The target is the FAD assembly factor SdhE from Alcanivoracaceae, a member of the protein family that helps attach FAD to succinate dehydrogenase. Its sequence is: MSLADLKRRYRWQCRRGASEVEVVLYGYLDHHFEQDSEANRALFPKLLECADVDMLEWFTARSEPQDLELRAYVRHILGLVSTPS
The binder is a nanobody, numbered here sequentially along its chain, and its starting sequence is: QVQLVESGGGLVQAGGSLRLSCAASERTISDYNMGWFRQAPGKEREFVAAIDVSGSYIDYADSVKGRFTISRDNNKNTISLQMNSLKPEDTAVYYCAARLHRGYYSGLPRKIHWGQGTQVTVSS

The predicted pose of the binder on its target:
Amino acid sequence: MSLADLKRRYRWQCRRGASEVEVVLYGYLDHHFEQDSEANRALFPKLLECADVDMLEWFTARSEPQDLELRAYVRHILGLVSTPS
Amino acid sequence: QVQLVESGGGLVQAGGSLRLSCAASERTISDYNMGWFRQAPGKEREFVAAIDVSGSYIDYADSVKGRFTISRDNNKNTISLQMNSLKPEDTAVYYCAARLHRGYYSGLPRKIHWGQGTQVTVSS
């Protein structure tokens, strides 16, 4: 499976109906995912399995993941993508 | 939970066409992002095509672009895959897939719901 085809599968999974979540996920996927580390890219499917309610809180800085690996990854993503205030 | 049943598979000569259908039950597909995947023996299941809940976001794998067309019919509760200019490398089991567009759920990860698959065999 090519990287382009993998990104198409993940893009399909980014369609969630919560625009605040989609903006962060698409921003990371489209602009940062390919050049990120292999370890970080391996975490993306785990992030995509998370509930939209949880990701909304994380991406708006109202809470953080309890899992430390996922927490570091969410912080990394947010540092790469800016959310307008 | 949504249940998916594929049909329309079969044996076809290279250069030929097939139309796959996926009938959904237990839930309407109007809330689901839909897709087609395929798996050849000894290979990972691979993305073929996707269509979102609105029908306006459509995507294809590079290997099928221009030859395959995904569509959805919310009134019939079906999706279809029109496959033209078929090649022997298109031989695979084809799976219909559904994923809820909005994540209302807690607990378990959001699942991709899979059909049982339909065999497509393209002979030279």
């Amino acid at each position: 499976m090519s990287l382009a085809d993998l990104k198409r599968r993940y893009r399909w999974q980014c369609r969630r109906g919560a625009s605040e979540v989609e903006v962060v996920l698409y921003g990371y996927l489209d602009h940062h995912f390919e050049q990120d580390s292999e370890a970080n890219r391996a975490l993306f499917p785990k992030l995509l399995e998370c509930a939209d309610v949880d990701m909304l809180e994380w991406f708006t800085a109202r809470s953080e993941p309890q899992d430390l690996e996922l927490r570091a990854y969410v912080r990394h993503i947010l540092g790469l993508v800016s959310t307008p205030s | 939970q949504v249940q998916l049943v594929e049909s329309g598979g079969g044996l076809v000569q290279a250069g030929g066409s097939l139309r796959l259908s996926c009938a959904a039950s237990e839930r309407t597909i109007s809330d689901y992002n839909m897709g087609w995947f395929r798996q050849a023996p000894g290979k990972e299941r691979e993305f073929v095509a996707a269509i979102d809940v609105s029908g306006s976001y459509i995507d294809y794998a590079d290997s099928v672009k221009g030859r395959f067309t995904i569509s959805r019919d919310n009134n019939k509760n079906t999706i279809s895959l029109q496959m033209n200019s078929l090649k022997p490398e298109d031989t695979a089991v084809y799976y219909c897939a559904a994923r809820l567009h909005r994540g209302y759920y807690s607990g378990l990860p959001r699942k991709i719901h899979w059909g049982q698959g339909t065999q497509v065999t393209v002979s030279s």

The site considered here is formed by two stretches of the target. The first runs from Asp5 to Glu20 and carries a cluster of arginines (Arg8, Arg9, Arg11, Arg15, Arg16) around one exposed aromatic residue, Trp12. The second runs from Leu48 to Leu56 and adds acidic residues, Glu49 and Asp52, beside the small or greasy Ala51, Val53 and Leu56. Met1 lies at the edge. Structures and binding calls alike come from structure prediction; none of them is a measurement.

The first step makes three edits in CDR3, p.Ala98Leu, p.Arg99Pro and p.Pro109Phe. The starting design is not placed on the target with any confidence, so the old residues have no contacts to report. By the model's reckoning, the triple variant is a weaker binder than the running best, which stays the starting design. The variant has no reliable pose either, so the contacts do not explain the result, and the three edits cannot be separated.

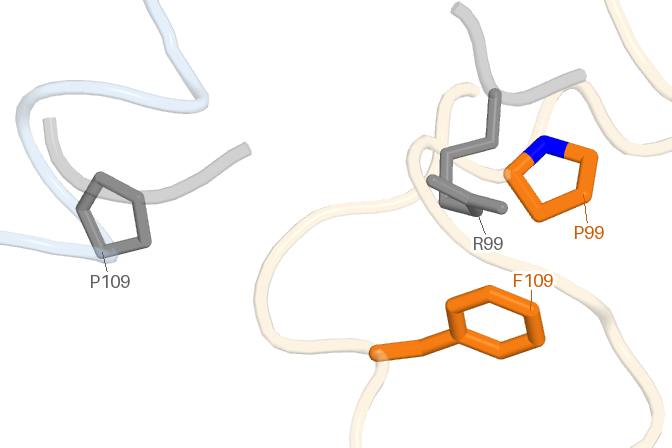
Close-up of p.Arg99Pro and p.Pro109Phe, with the old side chains gray, the new ones orange and the target blue; no target residue is close enough to be drawn. These views use one predicted model apiece and draw its polar contacts as dashes; only those that persist from model to model count as bonds in the text.

The next step is a single edit in CDR2, p.Asp59Leu. Again the old residue has no contact that can be trusted. The predicted effect of p.Asp59Leu on target engagement is a reduction relative to the running best, and the edit is dropped. No dependable pose emerges. The edit does remove a negative charge from a binder facing many arginines, which may be part of the cost.

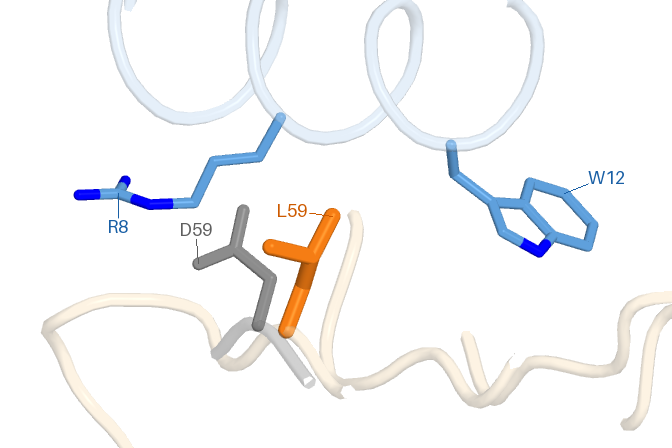
Close-up of p.Asp59Leu, with target residues Arg8 and Trp12.

Two edits follow together, p.Gly35Ala in CDR1 and p.Tyr104Arg in CDR3, both at positions still without assignable contacts. The pair renders the binder more potent, in prediction, at binding the target, and becomes the running best. The model now places the binder with enough confidence to read contacts: Ala35 rests against the target's Trp12, while Arg104 has no steady partner. The added methyl group plausibly gives the Trp12 ring something to pack on, but the pair was never split, so neither edit can claim the gain.

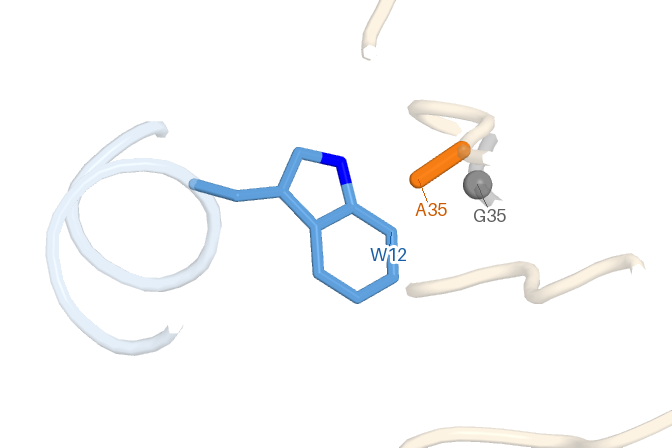
Close-up of p.Gly35Ala, with target residue Trp12.

The following step pairs p.Ala97Phe with p.His101Ser, both in CDR3. In the running best, Ala97 packs against Trp12 of the target and His101 against Gly17. The pair is predicted to be a large loss for binding, and it is not kept. The confident pose disappears, and with it any new contacts. Phenylalanine is far bulkier than alanine and may not fit against Trp12, though the loss of His101 could also contribute.

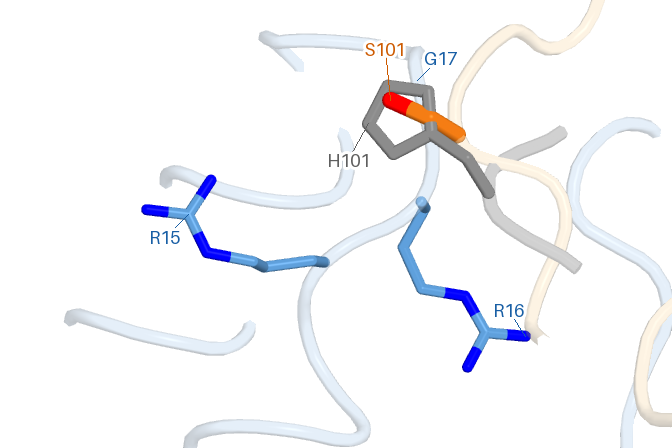
Close-up of p.His101Ser, with target residues Arg15, Arg16 and Gly17.

Three edits come next: p.Ala50Phe and p.Asp52Leu in CDR2, and p.Ile112His in CDR3. Ala50 lies against Trp12, the binder's Asp52 forms a salt bridge with the target's Arg15, and Ile112 covers Trp12 and Gln13. The model says this trio greatly weakens the interface with the target, so the running best is unchanged. No confident pose survives. Leucine cannot replace the charge that pairs with Arg15, a likely contributor, but the blame is shared among three edits.

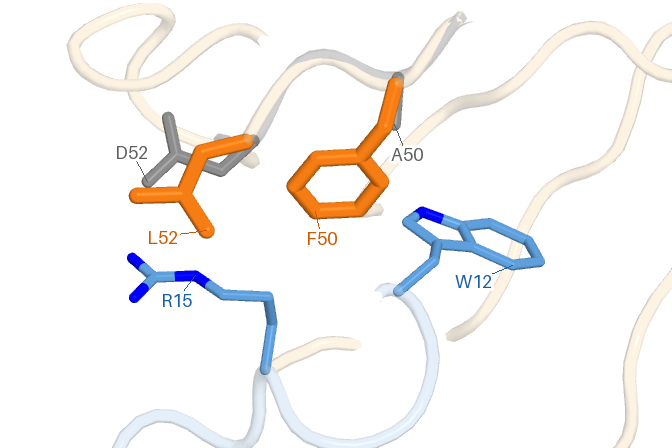
Close-up of p.Asp52Leu and p.Ala50Phe, with the variant laid onto the earlier pose and target residues Trp12 and Arg15.

In CDR3, p.Ser106Gly is then tried alone. Ser106 makes only slight contact with Ala51 and Val53 of the target. Following p.Ser106Gly, this binder is predicted to bind the target about as strongly as before, and serine is retained. Gly106 has no steady contact, which fits a side chain that contributed little to begin with.

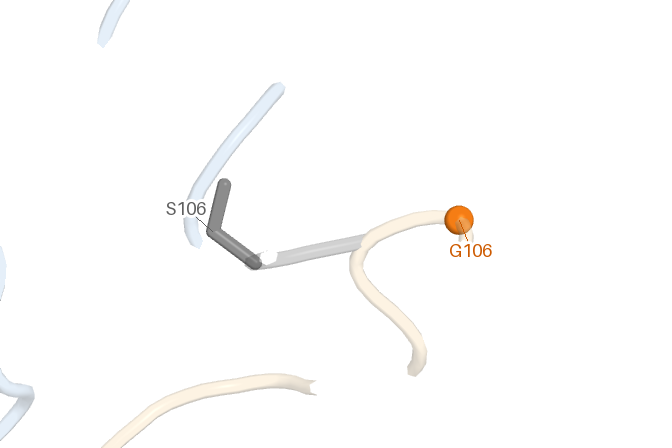
Close-up of p.Ser106Gly, with the old binder laid onto the new pose; no target residue is close enough to be drawn.

The next step combines p.Asp52Leu in CDR2 with p.Ala97Asp and p.Ala98Arg in CDR3. The binder's Asp52 still pairs with Arg15, Ala97 still packs on Trp12, and Ala98 only grazes that same ring. By the model's reckoning, the triple variant is a far weaker binder than the running best, and it is set aside. The pose is lost once more. The missing salt bridge to Arg15 is again a plausible factor, but it cannot be isolated from the other two changes.

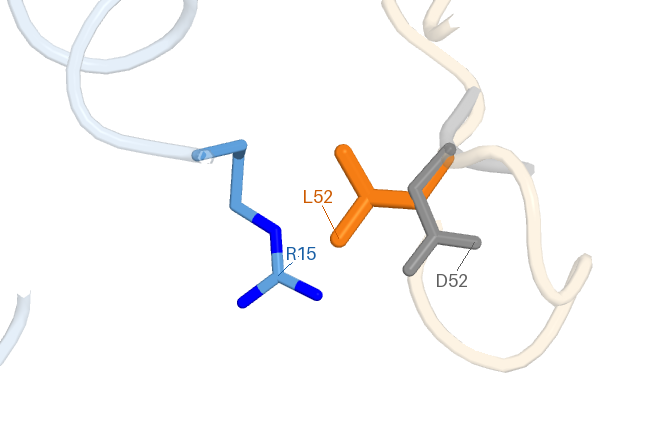
Close-up of p.Asp52Leu, with the variant laid onto the earlier pose and target residue Arg15.

A single CDR3 edit follows, p.Arg110Lys. Arg110 forms a salt bridge with the target's Asp52 but also packs against Arg16, placing two positive charges close together. The predicted effect of p.Arg110Lys on target engagement is an improvement relative to the running best, so lysine is carried forward. Lys110 keeps the salt bridge to the target's Asp52 and no longer crowds Arg16. Relief from that repulsion is the likely reason.

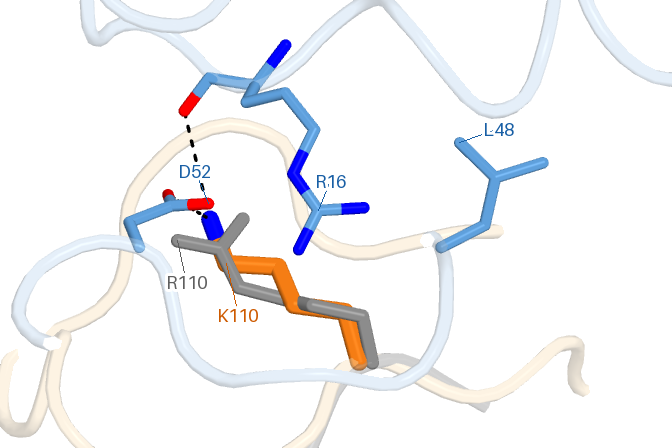
Close-up of p.Arg110Lys, with target residues Arg16, Leu48 and Asp52.

Also in CDR3, p.Ile112Asn replaces a greasy side chain that packs on Trp12 and Gln13. The edit renders the binder neither clearly more nor clearly less potent in the model's prediction, and isoleucine stays. Asn112 touches the same two residues more lightly, while the binder's Arg99 exchanges a hydrogen bond to the backbone of Gln13 for one to its side chain. That exchange may help to offset the thinner packing.

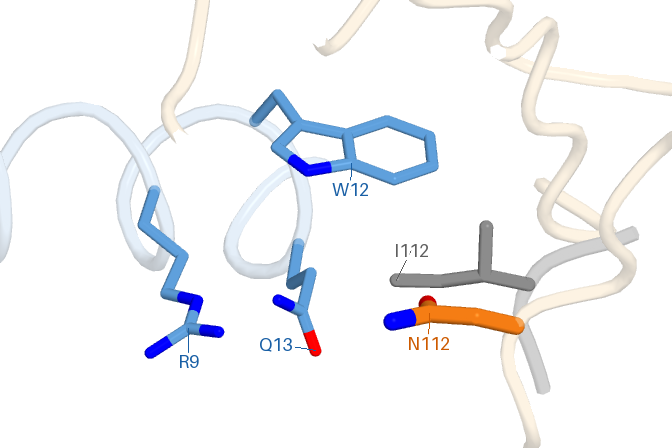
Close-up of p.Ile112Asn, with target residues Arg9, Trp12 and Gln13.

Position 97 returns with p.Ala97Leu, this time unaccompanied. Ala97 packs on Trp12, as before. The edit is predicted to be a large loss for binding, and alanine remains. No confident pose is found. Because this edit stands alone, the loss belongs to it: leucine is greasy like alanine but larger, which suggests that the space beside Trp12 is tight.

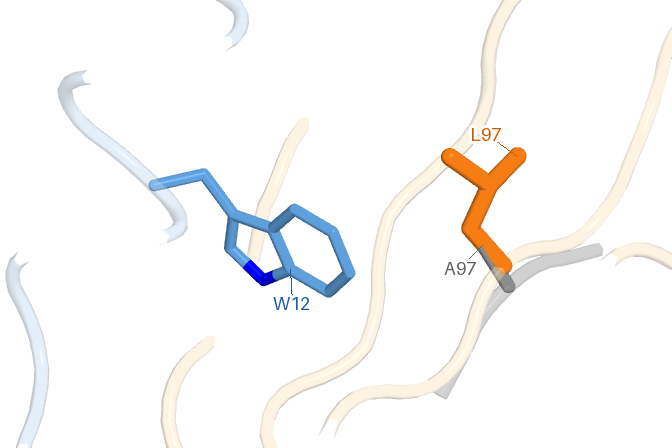
Close-up of p.Ala97Leu, with target residue Trp12.

The next edit, p.Lys110Asn, revisits the CDR3 position where lysine holds its salt bridge to the target's Asp52. The model says p.Lys110Asn strengthens the interface with the target, and asparagine enters the running best. The salt bridge is gone. Asn110 instead packs on Arg16 and forms a backbone-to-backbone hydrogen bond with Glu49, while the side chain of Arg99 gives up the backbone of Leu48 for those of Trp12 and Arg15. A neutral, shorter side chain can probably sit beside Arg16 without repulsion.

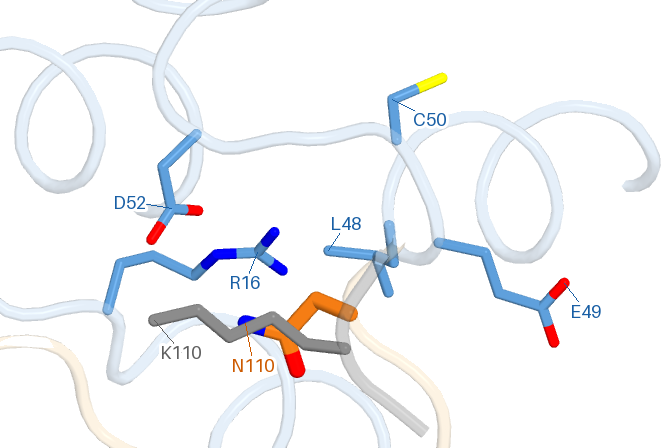
Close-up of p.Lys110Asn, with target residues Arg16, Leu48, Glu49, Cys50 and Asp52.

Nearby in CDR3, p.Leu108Tyr alters a residue that makes only marginal contact with Ala51. Following p.Leu108Tyr, this binder is predicted to bind the target about as strongly as before, and leucine is kept. Tyr108 meets Ala51 just as lightly, so the added ring seems to find nothing further to hold.

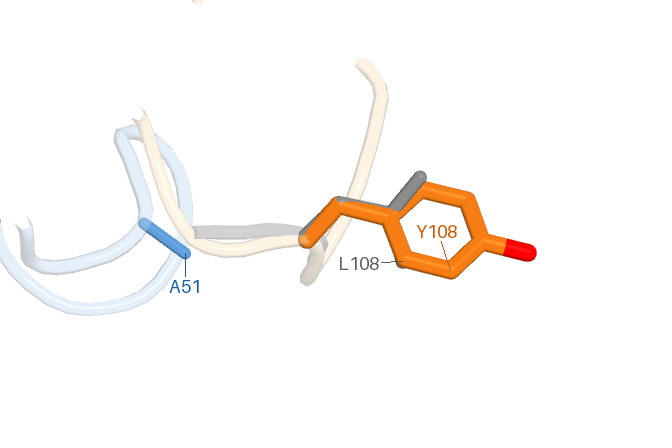
Close-up of p.Leu108Tyr, with target residue Ala51.

Three edits are then made at once: p.Asn33Met and p.Met34Leu in CDR1, and p.Ile112Thr in CDR3. Asn33 packs on Trp12, and its side chain hydrogen-bonds to the backbone of Arg15; Met34 hydrogen-bonds to Trp12 through its own backbone; Ile112 covers Trp12 and Gln13. By the model's reckoning, the triple variant is a far weaker binder than the running best, which stands. Met33 touches only Arg15, Leu34 merely brushes Trp12, and Thr112 loses Gln13. Glu44 gains a salt bridge with Arg9, but Tyr60 loses its backbone hydrogen bond to Arg8 and His101 its packing on Arg16. Methionine cannot replace asparagine's side-chain hydrogen bond, one likely cost among several.

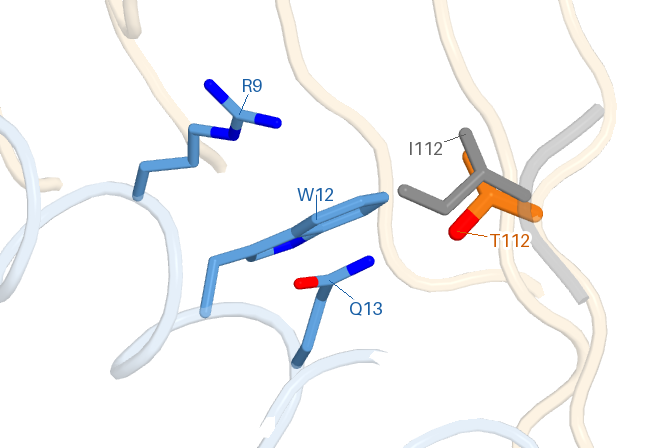
Close-up of p.Ile112Thr, with target residues Arg9, Trp12 and Gln13.

Another CDR3 trio follows: p.His101Asn, p.Ser106Gly and p.Gly107Lys. His101 packs on Arg16 and Gly17, Ser106 shares a backbone-to-backbone hydrogen bond with Val53, and Gly107 lightly touches Ala51 and Val53. The predicted effect of the trio on target engagement is an improvement relative to the running best, and all three edits are adopted. Asn101 keeps Arg16, Gly106 bonds through its backbone to both Asp52 and Val53 of the target, Lys107 packs on Val53, and Gly103 gains a backbone hydrogen bond with Arg16. Lysine's long chain offers more surface to Val53 than glycine could, but the gain belongs to the group.

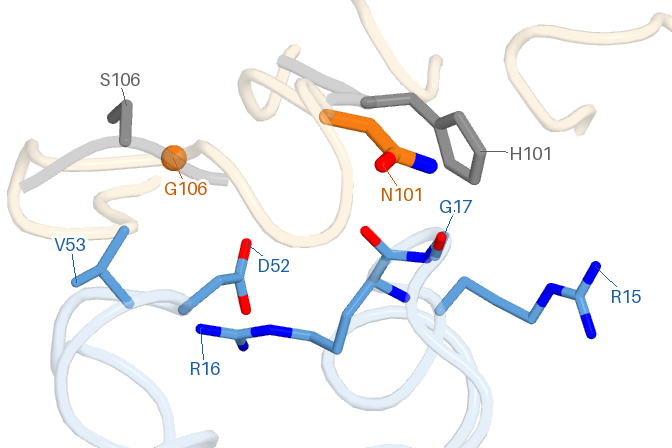
Close-up of p.His101Asn and p.Ser106Gly, with target residues Arg15, Arg16, Gly17, Asp52 and Val53.

Back in CDR1, p.Asn33Phe replaces the asparagine that packs on Trp12 and hydrogen-bonds to the backbone of Arg15. The edit renders the binder neither clearly more nor clearly less potent in prediction, so asparagine remains. Phe33 spreads over Trp12, Arg15 and Arg16, and Arg104 picks up contacts with Gly17 and Ala18, but the hydrogen bond from position 33 and the one between Gly103 and Arg16 are lost. Wider aromatic packing appears to pay for the lost polar contacts.

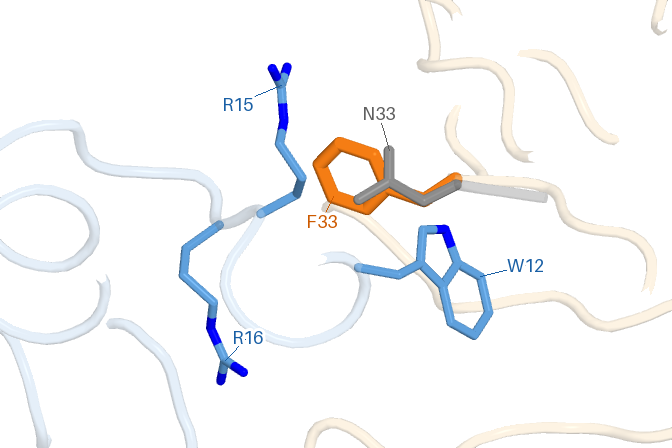
Close-up of p.Asn33Phe, with target residues Trp12, Arg15 and Arg16.

A further step joins two CDR3 edits, p.Arg99Leu and p.Lys111Ile. Arg99 packs on Trp12 and Gln13, and its side chain hydrogen-bonds to the backbones of Trp12, Gln13 and Arg15, despite lying near the like charge of Arg16. Lys111 forms a salt bridge with Glu49. The pair is predicted to be a large loss for binding, and the running best is retained. No confident pose remains. Leucine and isoleucine can supply neither the hydrogen bonds nor the charge, though the share of each edit is unknown.

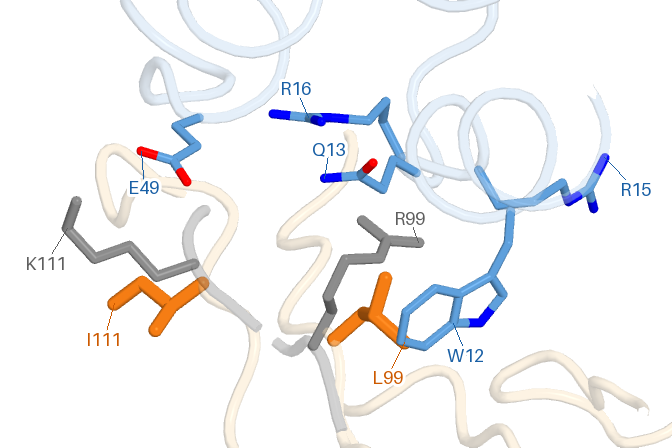
Close-up of p.Arg99Leu and p.Lys111Ile, with the variant laid onto the earlier pose and target residues Trp12, Gln13, Arg15, Arg16 and Glu49.

The best design overall is therefore the one that took up p.His101Asn, p.Ser106Gly and p.Gly107Lys, on top of p.Gly35Ala, p.Tyr104Arg and asparagine at position 110. It is predicted to bind far better than the starting design, with moderate confidence in its interface. Its sequence is: QVQLVESGGGLVQAGGSLRLSCAASERTISDYNMAWFRQAPGKEREFVAAIDVSGSYIDYADSVKGRFTISRDNNKNTISLQMNSLKPEDTAVYYCAARLNRGRYGKLPNKIHWGQGTQVTVSS

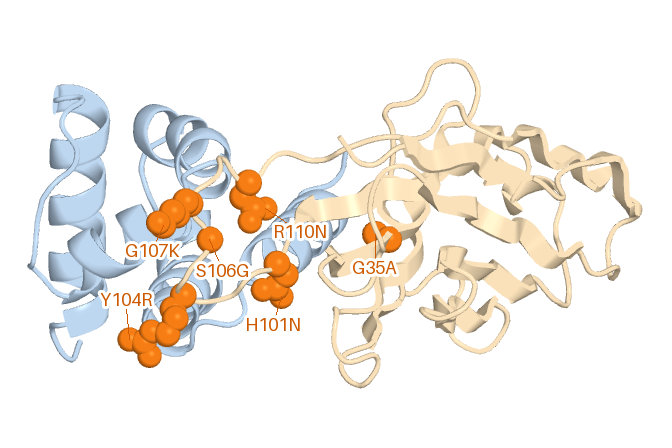
The whole final complex, with the target pale blue, the binder pale orange and the side chains that differ from the start shown as orange spheres.

The predictions favor a binder that closes around Trp12 with small residues and anchors itself on the polar groups nearby. Alanines at 35, 50 and 97 line the Trp12 contact. Position 97 is the clearest case: leucine alone brings a large predicted loss, and phenylalanine and aspartate also fail, though in company. Arg99 appears to be a central anchor through its hydrogen bonds to the target's backbone, and both variants that replace it fare worse, each with other edits present.

Charge should be matched to the surface. In the final model, the binder's Asp52 pairs with Arg15, Asp59 and Asp62 with Arg8, Lys111 with Glu49, and Arg104 with Glu20. Leucine at 59 is predicted to be harmful by itself; leucine at 52 appears only in losing combinations. Next to Arg16, position 110 favors neutral asparagine over lysine, and lysine over arginine, so extra positive charge is best avoided there.

Other positions are more forgiving. Position 33 accepts asparagine or phenylalanine, and position 112 accepts isoleucine or asparagine, while methionine at 33 and histidine or threonine at 112 occur only in losing groups. Position 108 is indifferent to leucine or tyrosine. At 106, glycine is neutral alone, and with Lys107 and Asn101 it belongs to a favorable set whose individual shares remain unresolved. What the predictions advise against most clearly is bulk at position 97 and the loss of charge at position 59.